Nanobody design against a Micrococcaceae zinc-ribbon domain-containing protein

A phenylalanine in a target loop lends an aromatic ring to a site otherwise made of aliphatic, polar and charged residues. The target was a zinc-ribbon domain-containing protein from Micrococcaceae, possibly a single domain of it. Nothing was tested at the bench, so all structures and binding effects are model predictions.

Target sequence: MAWQDPGLAAEWSPSNPLSAWDVRPHAATPFLPQWICATNPSHVWDSPLSARSNGAECPDCREAGKSKVELAHFAAAKEIFKGARSGANLRSKQFSTRKNWTADIYAKVDGKELVIEYDGAYWHSAPAKIITDERKTLDLLAAGFLVIRLREDGLPRLPIHHQHYREIRVYSSAPRPKTAMEAIAGWLNQL

Starting nanobody: QVQLQESGGGLVQAGGSLRLSCAASGRTDSTKIMGWFRQAPGKEREFVAAILLSSGLTKYVDSVKGRFTISRDNSKNTVYLEMNSLKPEDTAVYYCGAMNRKYLYDITEDDVAYWGQGTQVTVSS

Structure prediction before any mutation:
């Protein structure tokens, strides 16, 4: 697991009976693995390896990580993109990194699939998360999704050059969720 | 509070051309998009073309791409639909619509705030 999914291996607890080197991604294990959140080491939980490999994330981050700002962006997306969904589980044969990815915001627009990701600076600055964010974005683009990343100030740009990819800078201290969604809609008008 | 007057419909042979006009009057300051829908007998009204009045960006249904051109003259509050290479399947009542939204994707008749009365286009074989 460790070289195939270094971000996942980084959260593998040393108190598990086997090391991250002794397990395969997606494998069933004869024990329930313990995980330590790489972003906040006080977050400790149990989850099957298969669930983690399929995209299950730290539950304490997920509950706390539905920040007021992220919820405001989803509410603004629903006003503009009919049928927008939060936390959509996406599958495609074109994904090369994982079988599934979870989208913060998903909508179908003119028959095209749109993914909008909110990247908080605290959660997305870790090197392993940056690698995962890049791989997720490339998988989605290869599968034909349109991808927007709303990146908080201070985050570096991902090294991705694709006509269906765009980054929009956002600020958690001065959030403009309607403005961000209008900018996305304006970009879609030009495709 | 917006009135739409369509003109330019009629009978034409297949392969022919027609130019529809839609003049808007009244309180047009909230209108961001104008467009055309059509309804063939026994079918639901379908989107044909739209133009974003501020920029001139356009959107078409796939079946008319390359044959129809929507344009605007903001000084006259008028939009036009130039229909070329007409086919019998283009036979319908064509309606002008004014929309307050500024986004060209997923336009449906529910987005239309004001409708014209419609103009008949008949394409004979």
């Amino acid at each position: 697991m460790a070289w195939q999914d270094p971000g996942l291996a980084a959260e593998w607890s040393p108190s598990n009976p086997l090391s991250a080197w002794d397990v395969r991604p997606h494998a069933a294990t004869p024990f329930l693995p313990q995980w330590i959140c790489a972003t906040n080491p006080s977050h400790v939980w149990d989850s099957p390896l298969s669930a983690r490999s399929n995209g299950a994330e730290c539950p304490d981050c997920r509950e706390a990580g539905k920040s007021k700002v992220e919820l405001a962006h989803f509410a603004a997306a629903k006003e503009i993109f009919k049928g927008a969904r939060s936390g959509a589980n996406l599958r495609s044969k074109q994904f090369s990194t994982r079988k599934n990815w979870t989208a913060d915001i998903y909508a179908k627009v003119d028959g095209k699939e749109l993914v909008i990701e909110y990247d908080g600076a605290y959660w997305h600055s870790a090197p392993a998360k940056i690698i995962t964010d890049e791989r997720k974005t490339l998988d989605l683009l290869a599968a034909g999704f349109l991808v927007i990343r709303l990146r908080e100030d201070g985050l570096p740009r991902l090294p991705i050059h694709h006509q269906h990819y765009r980054e929009i800078r956002v600020y958690s201290s001065a959030p403009r969720p309607k403005t961000a969604m209008e900018a996305i809609a304006g970009w879609l008008n030009q495709l | 509070q917006v009135q739409l007057q369509e003109s330019g419909g009629g009978l034409v042979q297949a392969g022919g051309s027609l130019r529809l006009s839609c003049a808007a009057s009244g309180r047009t300051d909230s209108t961001k998009i104008m467009g055309w829908f059509r309804q063939a007998p026994g079918k639901e009204r379908e989107f044909v073309a739209a133009i974003l009045l501020s920029s001139g960006l356009t959107k078409y249904v796939d079946s008319v791409k390359g044959r129809f051109t929507i344009s605007r003259d903001n000084s006259k509050n008028t939009v036009y639909l130039e229909m070329n290479s007409l086919k019998p399947e283009d036979t319908a009542v064509y309606y002008c619509g004014a929309m307050n939204r500024k986004y060209l994707y997923d336009i449906t008749e529910d987005d239309v705030a004001y409708w014209g009365q419609g103009t008949q286009v008949t394409v004979s074989s």

Numbering is sequential along each chain and follows no antibody scheme. That phenylalanine, Phe81, formed a hydrophobic patch with target Ile80, Val109, Ala185 and Leu188, bordered by Glu79, Lys82, Asp110, Glu182 and Asn189. The starting nanobody covered it with Tyr103 and Tyr105 of CDR3, while its Lys59 and Asp111 formed salt bridges with target Asp110 and Lys82, respectively. Each mutant was made from, and compared with, the best design so far.

1. The CDR3 mutation p.Tyr105Phe was predicted to strengthen binding. The tyrosine had hydrogen-bonded to the backbone of target Ile80 and rested against Phe81, Val109, Ala185 and Leu188. Phenylalanine kept those nonpolar contacts and exchanged the hydrogen bond for packing against Ile80, suggesting that this greasy patch suited a ring without a hydroxyl. The mutation was kept.

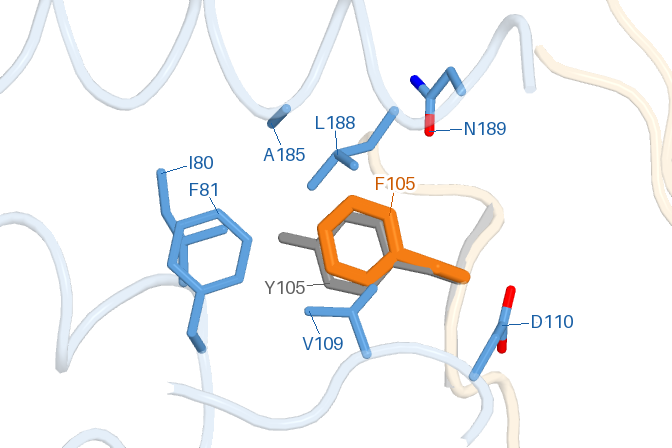
Close-up of p.Tyr105Phe with target Ile80, Phe81, Val109, Ala185 and Leu188, with the old side chain gray, the new one orange and target residues blue. The close-ups each come from a single predicted structure, whose polar contacts are dashed; the text goes by what most predictions agree on, which may be fewer bonds.

2. Combining p.Asp29Ser and p.Thr31Ile in CDR1 with p.Lys102Ser and p.Leu104Ile in CDR3 strengthened predicted binding. Neither CDR1 position touched the target steadily, before or after. Lys102 had formed a salt bridge with target Glu182, and the backbones of Lys102 and Leu104 had bonded to target Asn189. In a shifted pose, Ser102 made a backbone-to-backbone bond with target Glu79, and Ile104 grazed Ile80. CDR2 took over the vacated partners: Ser54 bonded to Glu182 and the Thr58 backbone to Asn189, while Leu57 met target Ala185. All four mutations were carried forward, their individual contributions unknown.

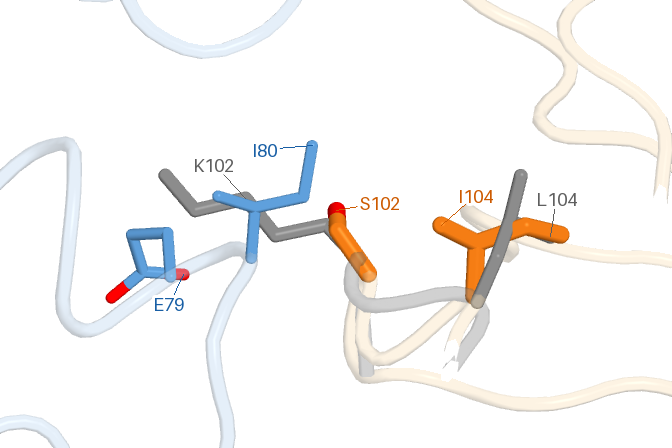
Close-up of p.Lys102Ser and p.Leu104Ile with target Glu79 and Ile80, the old binder overlaid on the new pose.

3. The mutant carrying p.Leu57Gln, p.Ile104Thr, p.Asp106Tyr and p.Thr108Tyr was predicted to weaken binding greatly. Leu57 had lain against target Ala185 and Asn189, and Asp106 had hydrogen-bonded to target Lys82 and the Asp110 backbone. Ile104 and Thr108 had made only glancing contacts. The mutant could not be placed reliably, so any cost of polar replacements or bulky rings remained conjecture. It was discarded.

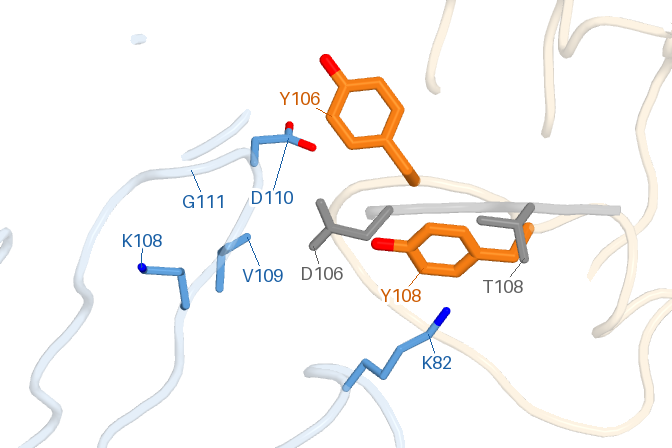
Close-up of p.Asp106Tyr and p.Thr108Tyr with target Lys82, Val109 and Asp110, the mutant overlaid on the earlier pose.

4. With p.Phe105Lys and p.Asp111Phe, both in CDR3, predicted binding became much weaker. The pose moved, and Lys105 left the hydrophobic patch to bond with the backbone of target Leu188, Asn189 and Leu191. Phe111 leaned against target Ile80 and Lys82 but could not replace the salt bridge, and CDR2 lost its recently gained contacts. Exchanging charged and nonpolar character probably mismatched both sites. Neither mutation was kept.

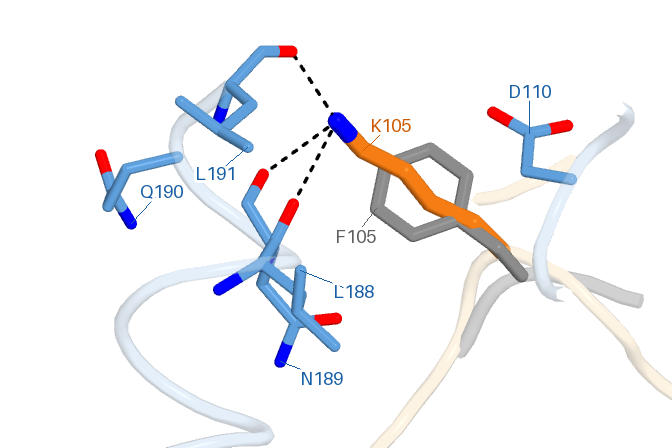
Close-up of p.Phe105Lys with target Asp110, Leu188, Asn189 and Leu191, the old binder overlaid on the new pose.

5. The pair p.Ile33Leu in CDR1 and p.Met99Ser in CDR3 was predicted to strengthen binding. Neither position contacted the target steadily in either design, but nanobody Lys32 gained a salt bridge with target Glu79. The effect may have been indirect, through the way the loops were supported. This became the best design so far.

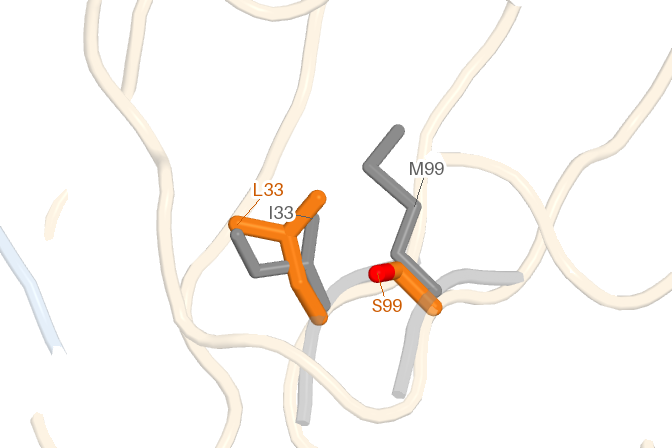
Close-up of p.Ile33Leu and p.Met99Ser, with no target residue near enough to draw.

6. Together, p.Leu52Met, p.Leu57Ala, p.Phe105Val and p.Asp106Tyr weakened predicted binding sharply. Leu52 had only brushed target Ile80, but Leu57 had covered Ala185, Phe105 had filled the hydrophobic patch and Asp106 had bonded to the Asp110 backbone. No dependable pose emerged. Shrinking two hydrophobic side chains plausibly removed needed packing, and the set was dropped.

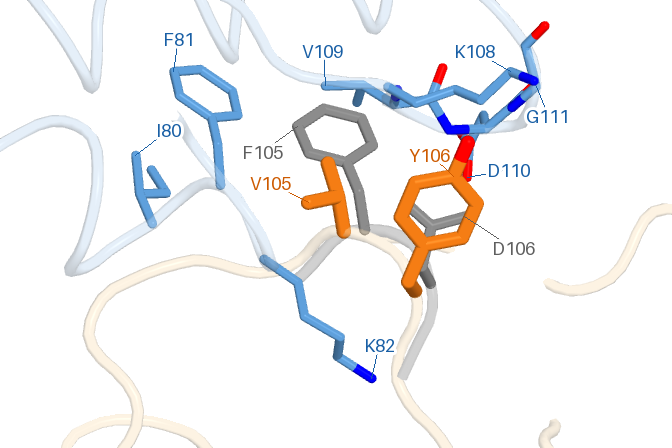
Close-up of p.Phe105Val and p.Asp106Tyr with target Phe81, Lys82, Val109 and Asp110, the mutant overlaid on the earlier pose.

7. Pairing p.Ser55Ala in CDR2 with the reversion p.Phe105Tyr was predicted to weaken binding. Ala55 sat more closely against target Glu182 than serine had. Tyr105 kept the ring contacts and added hydrogen bonds to target Ala185 and Asn189, but nanobody Tyr103 lost target Phe81, and Asp106 lost its bond to the Asp110 backbone. Accommodating the hydroxyl may have disturbed its neighbours, in keeping with mutant 1, though the alanine could also have contributed. Both were set aside.

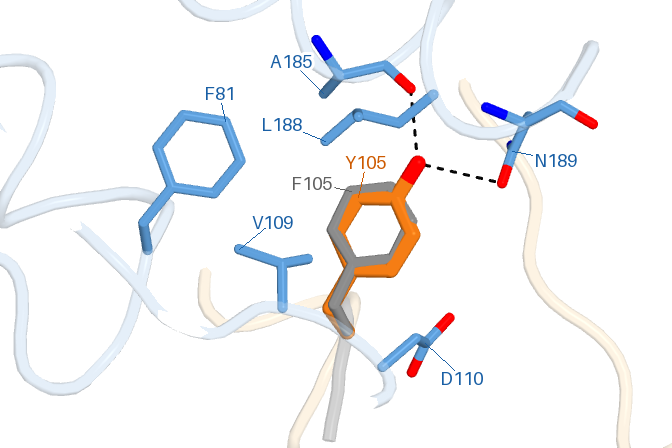
Close-up of p.Phe105Tyr with target Phe81, Val109, Ala185, Leu188 and Asn189.

8. The CDR3 reversions p.Ser99Met and p.Ser102Lys were predicted to weaken binding substantially. Position 99 still had no steady target contact. Whereas Ser102 had skimmed target Glu79 and Ile80, Lys102 regained its salt bridge with Glu182, and the pose shifted. Nanobody Lys32, Ser54 and Leu57 lost their respective contacts with Glu79, Glu182 and Ala185. The lysine may have competed with CDR2 for Glu182, although its effect was not isolated. Both serines stayed.

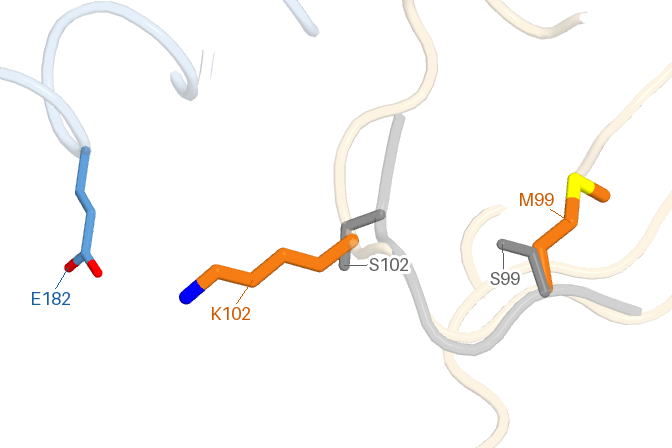
Close-up of p.Ser102Lys and p.Ser99Met with target Glu182, the old binder overlaid on the new pose.

9. Introducing p.Leu57Gly, p.Tyr103Asp, p.Phe105Asn and p.Asp111Met left predicted binding far weaker. Tyr103 had stretched along target Glu79, Ile80, Phe81 and Lys82, while Leu57 and Phe105 had covered the nonpolar surface and Asp111 had paired with Lys82. The model found no convincing placement, perhaps because both rings and a salt bridge went at once. The mutant was rejected.

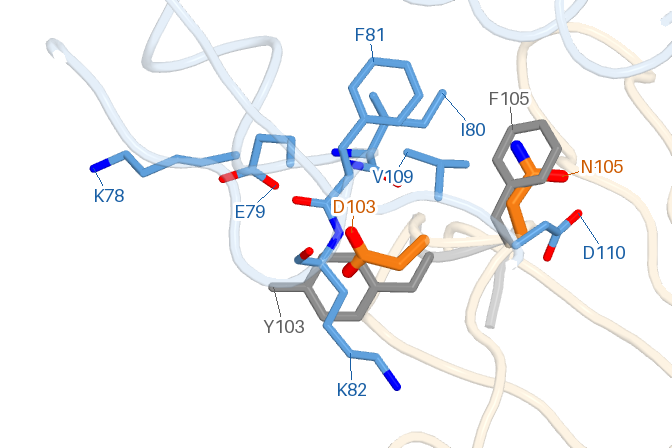
Close-up of p.Tyr103Asp and p.Phe105Asn with target Glu79, Ile80, Phe81 and Val109, the mutant overlaid on the earlier pose.

10. In CDR2, p.Leu52Glu with p.Leu57Ile was predicted to weaken binding. Position 52 went from lightly touching target Ile80 to placing a negative charge near target Glu182. Ile57 contacted Glu182 instead of Ala185, and nanobody Ser54 lost its hydrogen bond to that glutamate. Charge repulsion was a likely contributor, possibly compounded by isoleucine's different branching. Both leucines were retained.

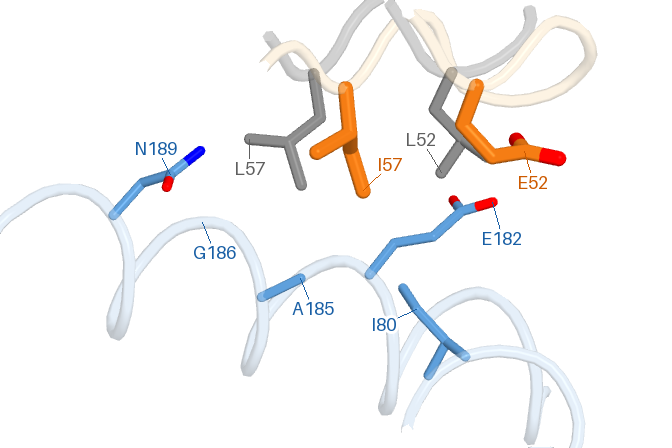
Close-up of p.Leu57Ile and p.Leu52Glu with target Ile80, Glu182 and Ala185.

11. A mutant with p.Leu52Met, p.Leu57Phe, p.Ser102Asp and p.Phe105Leu was predicted to bind much more weakly. In a changed pose, Met52 met target Glu79, Phe57 spread across a surface including Ile80, Lys178 and Met181, and Asp102 hardly reached the target. Leu105 contacted target Ile80 and Phe81 but not Val109, Ala185 or Leu188. Nanobody Lys32, Ser54 and Thr58 lost their earlier bonds. The new contacts apparently did not compensate, and the mutant was abandoned.

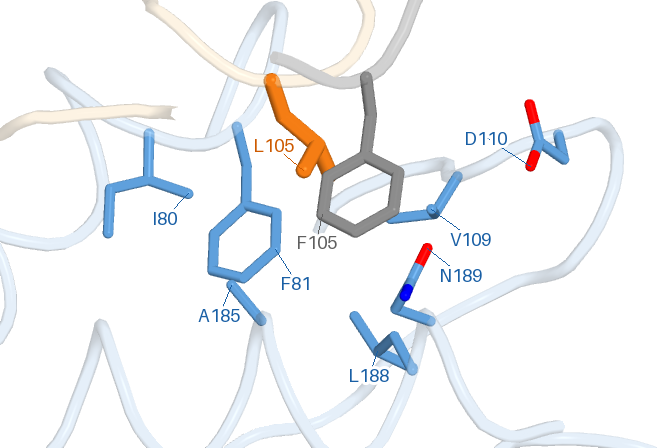
Close-up of p.Phe105Leu with target Ile80, Phe81, Val109, Ala185 and Leu188.

12. The combination p.Leu57Ser, p.Lys59Asn, p.Ser102Trp and p.Thr108Ser weakened predicted binding severely. It removed the leucine covering target Ala185 and the charge that paired with target Asp110. Ser102 and Thr108 had been marginal contacts, though tryptophan may have been too large beside target Glu79 and Ile80. Without a trustworthy pose, these explanations could not be separated. None of the mutations was adopted.

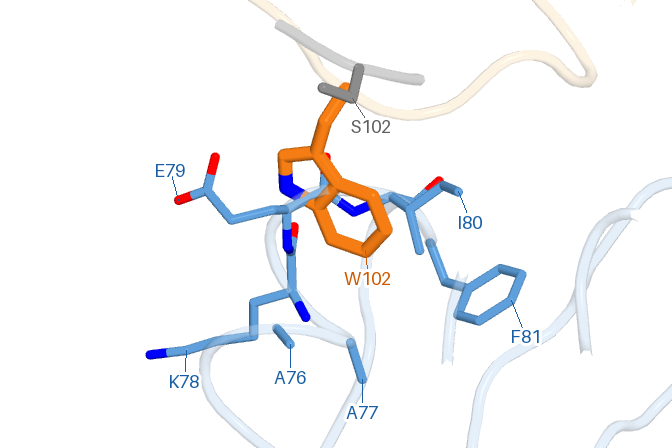
Close-up of p.Ser102Trp with target Glu79, Ile80 and Phe81, the mutant overlaid on the earlier pose.

13. For p.Ser102Lys with p.Phe105Gly, the prediction was a major weakening of binding. Glycine left no side chain to cover target Phe81, Val109, Ala185 and Leu188, and the lysine replaced a serine that had made only light contact. The mutant's position on the target was uncertain. Losing the ring was a plausible cause, but Lys102 had also featured in mutant 8. The pair was discarded.

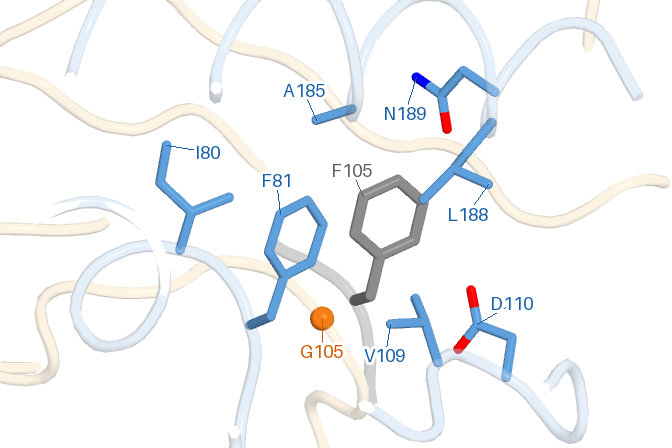
Close-up of p.Phe105Gly with target Phe81, Val109, Ala185 and Leu188.

14. Making p.Ser54Tyr, p.Leu57Pro, p.Lys59Ser and p.Phe105Trp was predicted to weaken binding considerably. These replaced the nanobody's contacts with target Glu182, Ala185, Asp110 and the hydrophobic patch, respectively, and no credible complex was obtained. Proline may have distorted CDR2, or the larger rings may not have fitted, so tryptophan could not be judged alone. The best design so far stood.

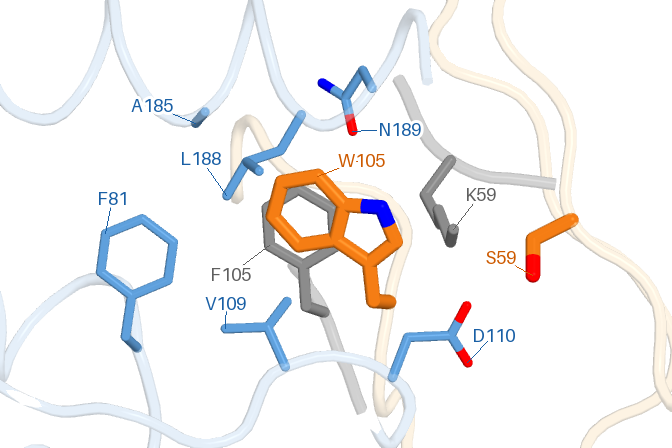
Close-up of p.Phe105Trp and p.Lys59Ser with target Phe81, Val109, Asp110 and Leu188.

15. The single CDR3 mutation p.Asp111Glu was predicted to weaken binding. The salt bridge with target Lys82 survived. However, nanobody Asp106 lost its hydrogen bonds to Lys82 and the Asp110 backbone, now merely resting against Lys82, and Phe105 lost contact with Asp110. The extra methylene seemed to preserve the charge pair at the expense of nearby loop geometry. Aspartate was kept.

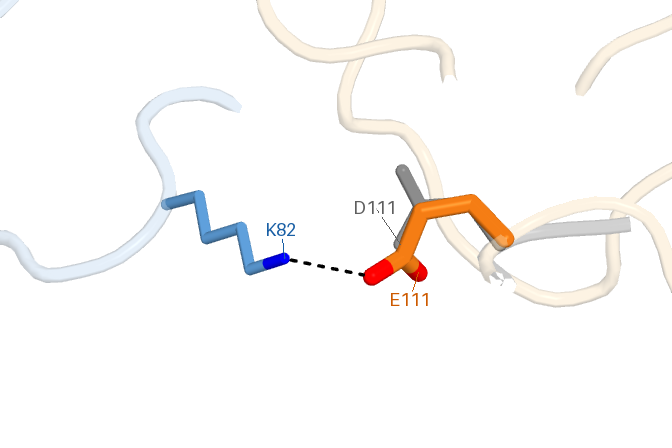
Close-up of p.Asp111Glu with target Lys82.

16. In CDR3, p.Tyr103Arg with p.Ile104Tyr greatly weakened predicted binding. Tyr103 had lain along target Glu79 through Lys82, whereas Ile104 had scarcely touched Ile80. The mutant could not be positioned with confidence. Arginine may have been a poor substitute for a ring beside target Phe81 and the positive Lys82, or Tyr104 may have crowded the loop. Neither was carried forward.

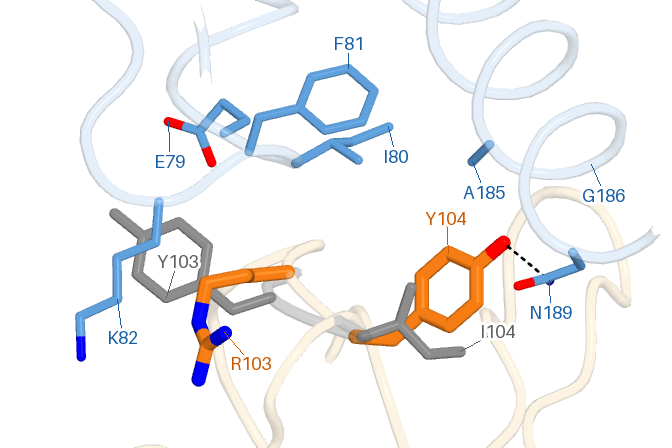
Close-up of p.Tyr103Arg and p.Ile104Tyr with target Glu79, Ile80, Phe81 and Lys82.

The best design overall was mutant 5, carrying p.Asp29Ser, p.Thr31Ile, p.Ile33Leu, p.Met99Ser, p.Lys102Ser, p.Leu104Ile and p.Tyr105Phe. It was predicted to bind far more strongly than the starting nanobody, with moderate confidence in the modelled interface.

Final nanobody: QVQLQESGGGLVQAGGSLRLSCAASGRTSSIKLMGWFRQAPGKEREFVAAILLSSGLTKYVDSVKGRFTISRDNSKNTVYLEMNSLKPEDTAVYYCGASNRSYIFDITEDDVAYWGQGTQVTVSS

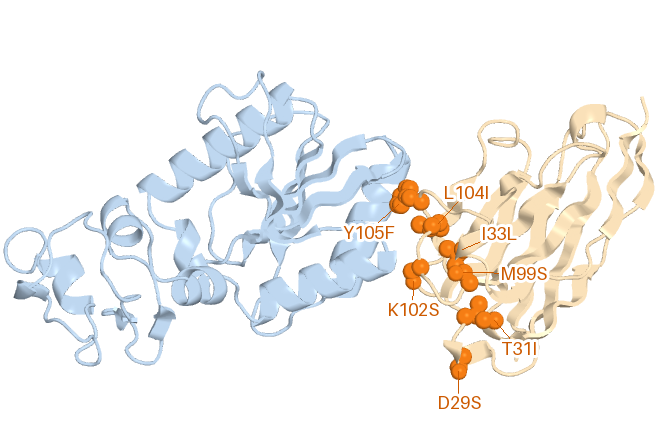
The whole final complex, with the target pale blue, the nanobody pale orange and side chains that differ from the start as orange spheres.

The predictions favored two aromatic rings in CDR3: Phe105 against target Phe81, Val109, Ala185 and Leu188, and Tyr103 along target Glu79 through Lys82. CDR2 supported them with Leu57 on target Ala185, a small polar Ser54 bonded to Glu182, and the Thr58 backbone bonded to Asn189. At the rim, they favored complementary charges, with nanobody Lys32, Lys59 and Asp111 facing target Glu79, Asp110 and Lys82, respectively. Nanobody Asp106 bonded to the Asp110 backbone despite the nearby like charge.

Only the preferences for phenylalanine over tyrosine at 105 and aspartate over glutamate at 111 were isolated by single mutations. More tentatively, the predictions favored a small residue at nanobody position 102 and argued against replacing either ring or Leu57, placing an acid near target Glu182, or gaining one polar contact at the cost of several established ones.